# Refining a nanobody against a molluscan Required for excision 1-B domain protein

The target was a Required for excision 1-B domain-containing protein from Mollusca, possibly a single domain of it. The binding site lay along helices, where aromatic and aliphatic side chains sat among polar and charged ones.

Target sequence: MTDSVSVTDNSFETTAVKLLQRFHLLQQERVETYTLFEEGFVAYLKGHPNYNFPLYRQLVHEITETFNKISTDIIVIKTRLNDDHQQNTVAGLVSKIQDQEQKKLETTVQHQISRQNELDHPDVPEHKEQSESHKEKLKEVVDKINDFLEELKYESEELYAEEEDESHVER

Starting nanobody (VHH): QLQLVESGGGLVQAGGSMRLSCAASGSIIIDPIGWHRQAPGKQRELVAAIEFILTYYDDSVKGRFTISRDNTKNTVYLQMNSLKVEDTAVYYCARIAIFLGGEIYWGQGTQVTVSS

Predicted starting complex, target first:
């Protein structure tokens, strides 16, 4: 019994509100993971020119596993919102956020590459230009994510209101 | 849909060079992607990989093979120098799609034959 999730977590009786709450917790974990990733990368760069590749490789593996787990869980949430709860608009916004989160990670890695290139080859001004370009792109992607999160909040308001009404009626 | 297409294989004499390509249908910068090979009667083995800014090489190919990535073409390359008869194998490109549930996607493979 301890190796199974609760009936509410595994049944069609899990609410759309609970799925959305899990989505937001996963988004918070994603933000925390980016903080750890940046801290680890900065520490790695401080080793220049004698980088600790094995230590940074271990960090990258852990970061990749964490992002993969988050993405896997969010795919399940999106599917259940769409298929089990007929929340097509909300599920679509979750999918749009996932698309931008993929772009965010892509841009973060491109930015890391250019930051290391700047440090390794300070006589090549193109590396600084690329780093600044990726930083600007990253800001644009984060702005889009925030816009979709605002839209998700607006589109999900009725779901929270419906759950509150059903709880009140049960009194 | 993710697709990987290998090219560049063929017949080459020992000591020669060959470059393999793996063209992906979408961005590959965040996905672990690399080359495996399978010789007749042997298990498929990892040869080289890229993960973010990091590269990996099997000890049997270090110094002879170089993996690289062109993000504008979504293509990964394997430059193989100083080829040996024991490098003869089918070479497969593989990618772990971390934003699509972490499934492994394989190409169909390209034959590399190194003759003495």
């Amino acid at each position: 019994m301890t190796d199974s999730v609760s009936v509410t977590d595994n049944s069609f009786e899990t609410t759309a509100v609970k799925l959305l709450q899990r989505f937001h917790l996963l988004q918070q974990e994603r933000v925390e993971t980016y903080t750890l990733f940046e801290e680890g990368f900065v520490a790695y760069l401080k080793g220049h020119p004698n980088y600790n590749f094995p230590l940074y490789r271990q960090l990258v593996h852990e970061i990749t596993e964490t992002f993969n787990k988050i993405s896997t869980d969010i795919i399940v949430i999106k599917t259940r919102l769409n298929d089990d709860h007929q929340q097509n608009t909300v599920a679509g916004l979750v999918s749009k956020i996932q698309d931008q989160e993929q772009k965010k990670l892509e841009t973060t890695v491109q930015h890391q590459i250019s930051r290391q290139n700047e440090l390794d080859h300070p006589d090549v001004p193109e590396h600084k230009e690329q780093s600044e370009s990726h930083k600007e792109k990253l800001k644009e992607v984060v702005d889009k994510i925030n816009d979709f999160l605002e839209e998700l909040k607006y589109e999900s308001e009725e779901l929270y209101a419906e759950e509150e009404d059903e709880s009140h009626v049960e009194r | 849909q993710l697709q990987l297409v290998e090219s560049g294989g063929g017949l080459v004499q020992a000591g020669g060079s060959m470059r393999l390509s793996c063209a992906a249908s979408g961005s590959i910068i965040i996905d672990p992607i690399g080359w495996h090979r399978q010789a007749p009667g042997k298990q498929r083995e990892l040869v080289a990989a890229i993960e973010f800014i990091l590269t990996y090489y099997d000890d049997s190919v270090k110094g002879r093979f170089t993996i690289s990535r062109d993000n504008t073409k979504n293509t990964v390359y394997l430059q193989m120098n100083s080829l040996k008869v024991e490098d003869t194998a089918v070479y497969y490109c593989a990618r772990i799609a971390i934003f699509l549930g972490g499934e492994i996607y394989w190409g169909q493979g390209t034959q590399v034959t190194v003759s003495s």

Residues are numbered sequentially along each chain, without an antibody numbering scheme, and CDR1 to CDR3 are the nanobody's binding loops. All structures were computed, and every effect on binding reflects a prediction model's assessment of the interface rather than a measurement. Each candidate was made from, and compared with, the best design so far, called the reference.

## 1. Y56L and I98E

Binder Y56, in CDR2, had no consistent target contact, while I98, in CDR3, rested against target T64 and N68. The candidate came out far behind the starting design in the prediction, with no reliable placement on the target. Burying a charge at position 98 may have been costly, but the two replacements could not be judged separately.

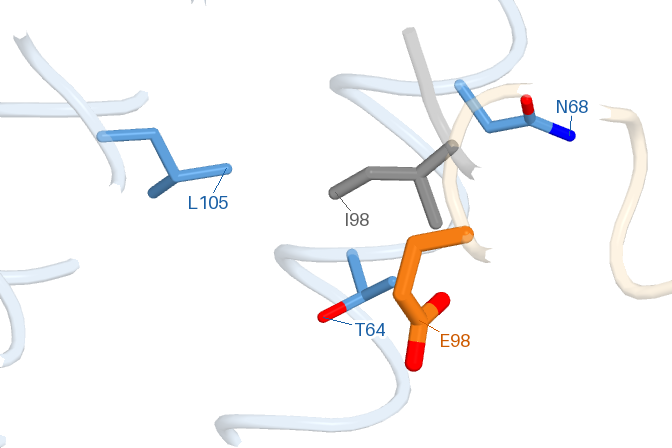
I98E, with the old side chain in gray, the new one in orange, and target T64, N68 and L105 in blue. Here and below, any dashes link polar atoms that lie close in one sampled model; a bond that most other predictions lack is treated as absent in the text.

## 2. I29L and I98V

In CDR1, I29 lay against target E106, V109 and Q110, and binder I98 again began beside target T64 and N68. This pair finished far behind in the prediction, and the modelled complex was uncertain. Both replacements preserved hydrophobicity, suggesting that shape or size mattered at one or both positions.

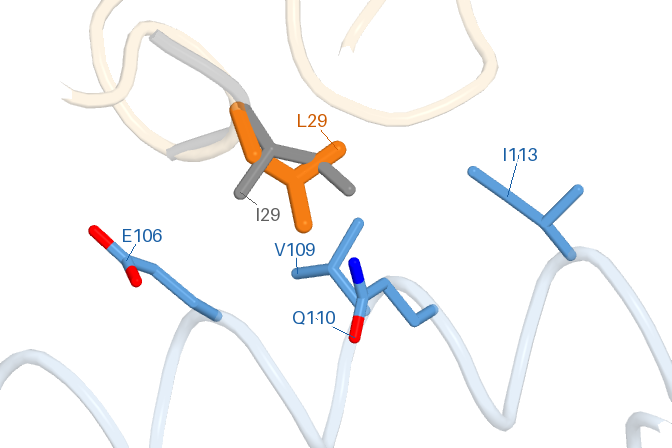
I29L beside target E106, V109, Q110 and I113.

## 3. S27Y and G101Y

S27 in CDR1 grazed target E106, and G101 in CDR3 brushed target N68, T72 and I75. With tyrosine at both positions, the candidate fell far behind in the prediction. No dependable binding arrangement emerged. The rings may have crowded the interface, or CDR3 may have needed a backbone conformation that glycine adopts easily.

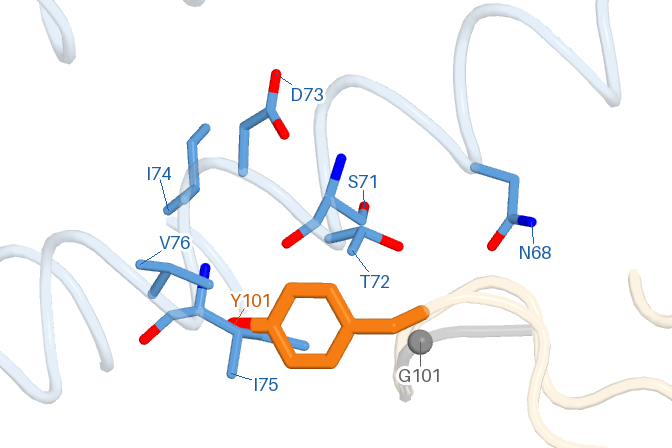
G101Y laid onto the earlier design's pose, near target N68, S71, T72 and I75.

## 4. I96K and L100Y

Within CDR3, I96 made no lasting target contact, and L100 only just reached target I75. The candidate came out ahead in the prediction and became the reference, carrying both replacements forward. K96 formed a salt bridge with target E65, while Y100 lightly touched target Q102. The charge pairing offered one explanation, but neither replacement was tried alone.

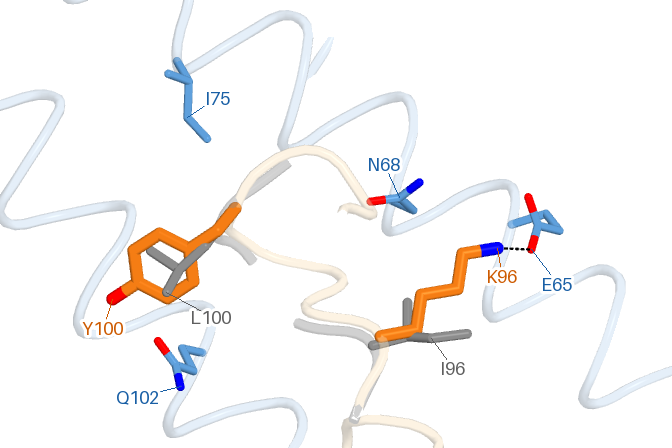
I96K and L100Y with target E65, N68, I75 and Q102.

## 5. E51T

E51, in CDR2, leaned on target V60 and hydrogen-bonded to target T64. The prediction put the threonine variant far behind the reference, without a trustworthy position on the target. Threonine can form hydrogen bonds, but it is shorter than glutamate and uncharged, so it probably could not reproduce these interactions.

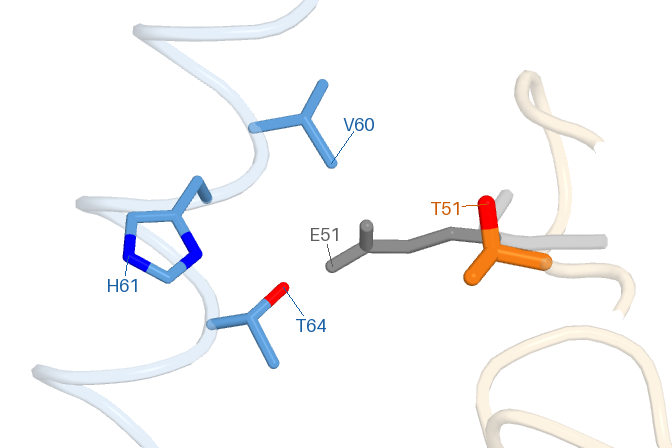
E51T near target V60, H61 and T64.

## 6. I30T

The CDR1 residue I30 sat against target L105 and E106. Threonine moved the design ahead in the prediction and was kept in the new reference.

T30 retained both neighbors. Elsewhere, the backbone of binder I98 gained a hydrogen bond to target S71, while binder F99 lost contact with that serine. A smaller, polar side chain may have suited the charged surroundings and let CDR3 settle differently.

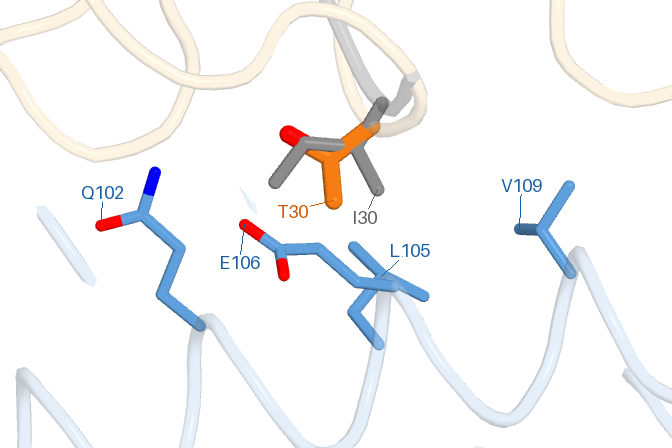
I30T alongside target Q102, L105, E106 and V109.

## 7. F99T

The ring of F99, in CDR3, lay across target E101, Q102 and L105. In the prediction, this candidate ended far behind and could not be placed with confidence. Threonine probably offered too little surface to replace a ring covering a leucine and the carbon portions of polar side chains.

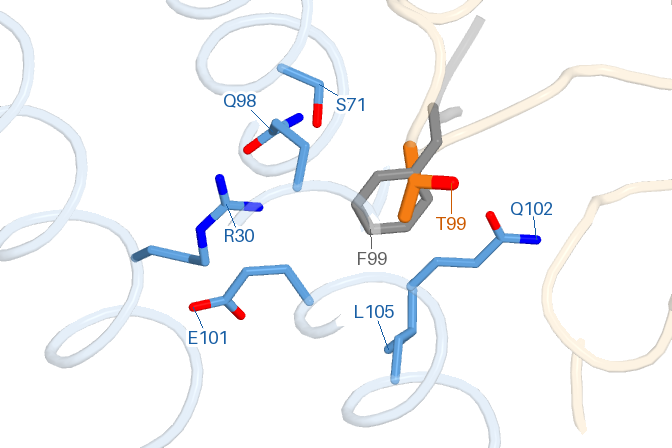
F99T among target R30, S71, Q98, E101, Q102 and L105.

## 8. F99Q

Glutamine next replaced the same binder phenylalanine beside target E101, Q102 and L105. It too came out far behind in the prediction.

Q99 hydrogen-bonded to target R30 and S71 and still touched Q102 and L105, and binder T30 gained a hydrogen bond to target Q102. However, binder P32 lost its packing against target T64, and binder I98 its backbone bond to S71. The added polar contacts apparently could not compensate for the missing aromatic ring.

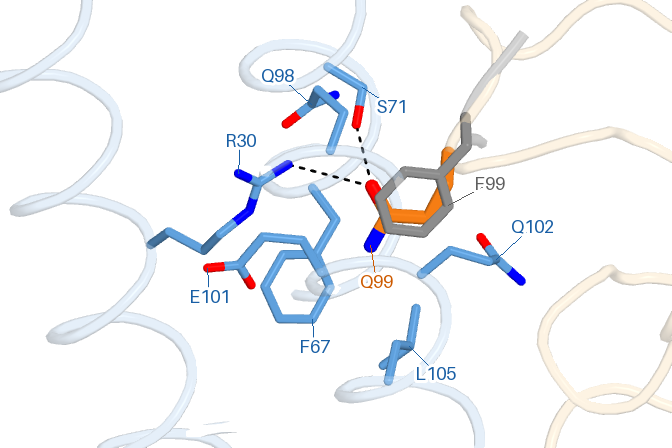
F99Q with target R30, F67, S71, E101, Q102 and L105.

## 9. I98H

Binder I98 now nestled against target T64, F67 and N68, with its backbone bonded to S71. Histidine left the design far behind in the prediction. H98 merely skimmed target T64, N68 and S71, and binder P32 lost contact with T64. A flat, polar ring seemed a poor substitute for isoleucine, consistent with the paired replacements that had put glutamate or valine here.

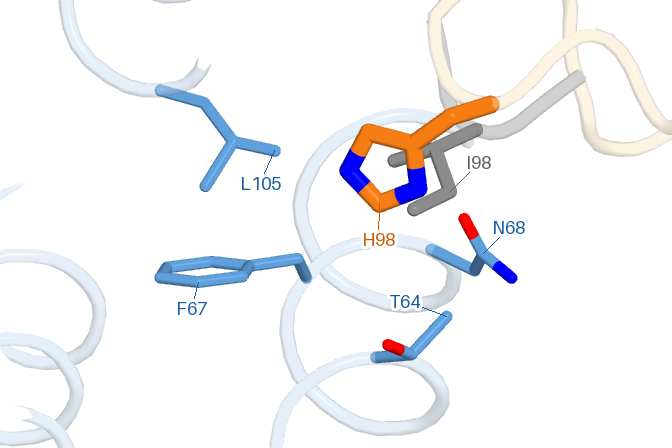
I98H facing target T64, F67, N68 and L105.

## 10. G102Y

G102, in CDR3, hydrogen-bonded through its backbone to target N68. The tyrosine candidate came out behind in the prediction. Y102 packed against target K69 and T72, and the backbones of binder I98 and G101 bonded to N68, but I98 lost its bond to target S71. Rearranging the loop may have cost more than the added packing supplied.

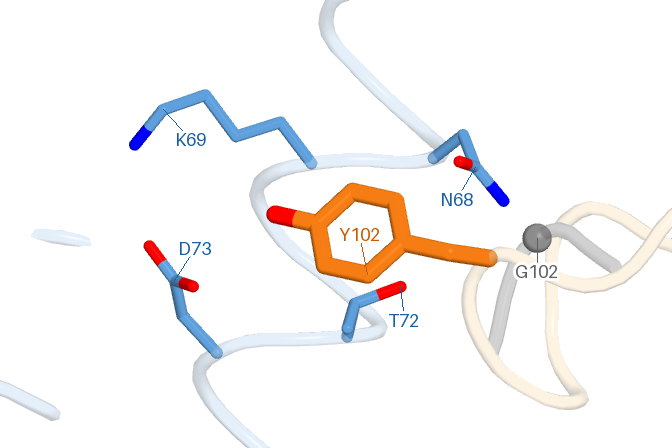
G102Y next to target N68, K69, T72 and D73.

## 11. K96L

Binder K96 held the CDR3 salt bridge to target E65. With leucine there, the candidate pulled ahead in the prediction and became the reference.

L96 made only glancing contact with target T64 and N68, which did not explain the gain. Leucine may have supported the loop or been easier to remove from water. The salt bridge was evidently dispensable, weakening it as an explanation for candidate 4.

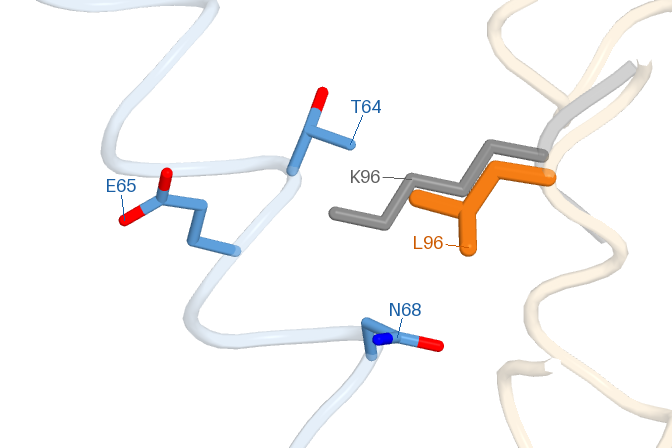
K96L near target T64, E65 and N68.

## 12. S27Y

In the current reference, S27 of CDR1 hydrogen-bonded to target E106. Tyrosine, this time introduced alone, fell behind in the prediction. Y27 rested against E106 without the hydrogen bond, suggesting that serine's small size positioned a hydroxyl better for the carboxylate.

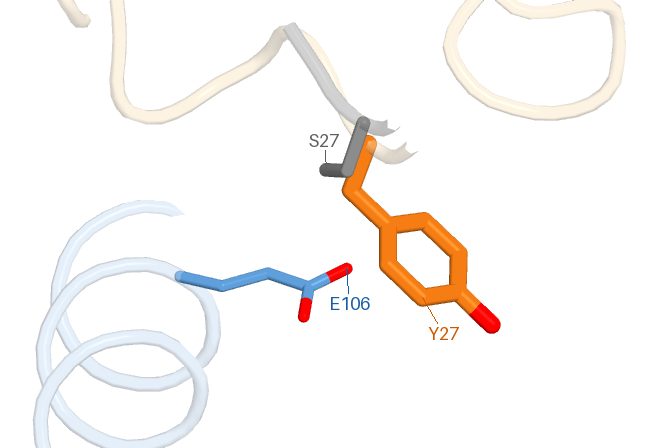
S27Y beside target E106.

## 13. L54I

L54, in CDR2, contacted target Y56, R57 and V60. Isoleucine came out about level in the prediction and was not adopted. I54 kept target Y56 and R57 but lost V60. Meanwhile, the binder's own Y56 gained packing against target R57, and binder T55 lost its backbone bond to that arginine. These exchanges may have roughly cancelled.

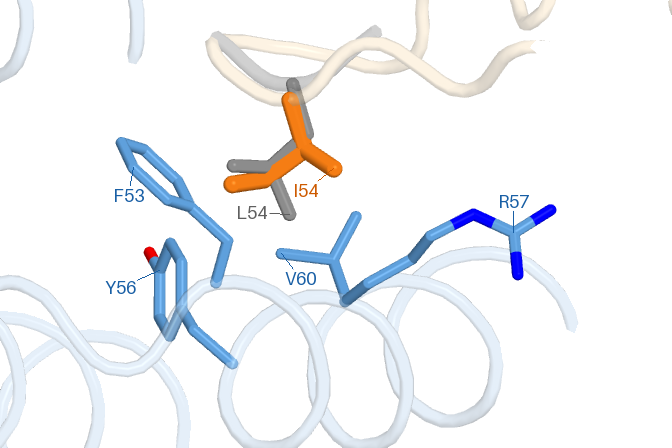
L54I with target F53, Y56, R57 and V60.

## 14. I53V

The neighboring CDR2 residue, I53, touched target F41, Y44, Y56 and I113. The prediction placed valine roughly even with the reference, which stayed unchanged. V53 met target F41, Q112 and I113, while binder L54 picked up target F53. This broad hydrophobic patch appeared to allow more than one packing arrangement.

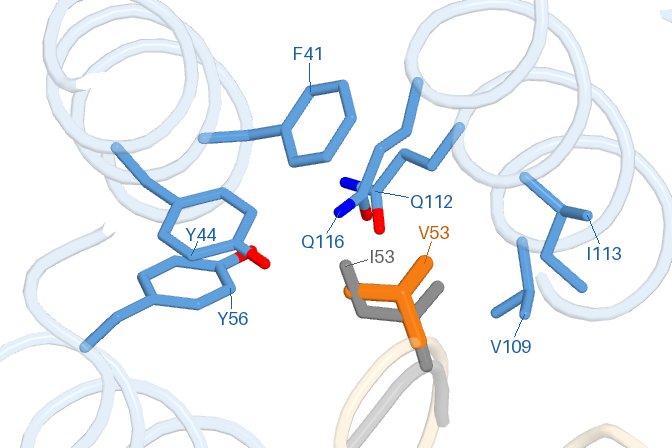
I53V among target F41, Y44, Y56, Q112 and I113.

## 15. T30I and E103L

T30 in CDR1 lay against target L105 and E106, whereas E103 in CDR3 had no persistent target partner. Together, the replacements put the candidate behind in the prediction.

I30 kept the same neighbors, L103 made no regular target contact, and binder F99 exchanged target L105 for Q98. The result agreed with the preference for threonine in candidate 6, although E103L may also have contributed.

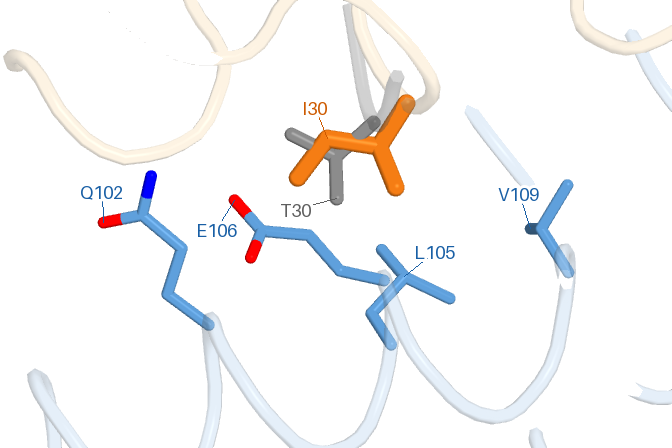
T30I near target Q102, L105, E106 and V109.

## 16. F52W

F52, in CDR2, sat among target F37, V60, L105 and V109. Tryptophan came out far behind in the prediction. W52 kept those partners and added target I63 and T64, but binder I53 lost target F41 and Y56. The larger ring probably overfilled the space and displaced its neighbor.

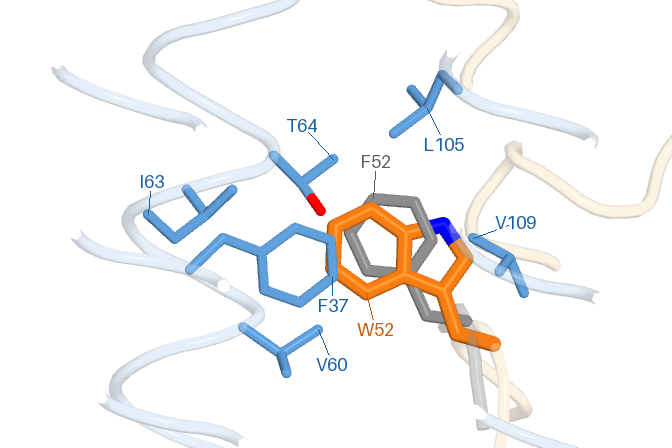
F52W surrounded by target F37, V60, I63, T64, L105 and V109.

## The final design

Candidate 11 was the best overall, differing from the start by I30T, I96L and L100Y. It came out far ahead of the starting nanobody in the prediction, and its interface was modelled with confidence.

Final sequence: QLQLVESGGGLVQAGGSMRLSCAASGSIITDPIGWHRQAPGKQRELVAAIEFILTYYDDSVKGRFTISRDNTKNTVYLQMNSLKVEDTAVYYCARLAIFYGGEIYWGQGTQVTVSS

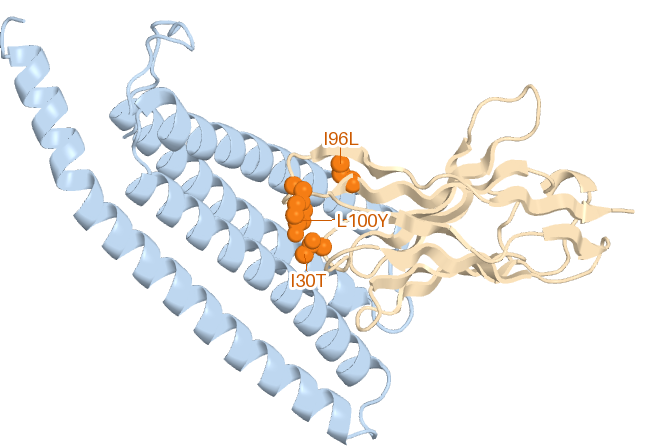
The whole final complex, with the target in pale blue, the binder in pale orange and side chains that differ from the start as orange spheres.

## What this target wants from a binder

The predictions favored closely fitted hydrophobic side chains at the heart of the interface. Binder F52 suited the hollow around target F37, V60, L105 and V109. Binder I98 fitted against target F67 and N68, and binder F99 covered target E101, Q102 and L105. Binder positions 53 and 54 were more forgiving, each accepting a similar aliphatic residue.

Around this core, the favored design kept hydrogen bonds from binder E51 to target T64, from binder S27 to target E106, and from the binder I98 backbone to target S71. Within the binder, the predictions preferred threonine to isoleucine at 30, leucine to lysine at 96, and glycine to tyrosine at 102. Binder I29, Y100 and G101 belonged to the best design, but their individual contributions were never isolated.

The predictions argued against enlarging binder F52, shortening E51, putting polar residues at 98 or 99, or placing a bulky ring at 27 or 102. Added contacts were a poor guide to predicted binding when they came at the expense of existing ones nearby.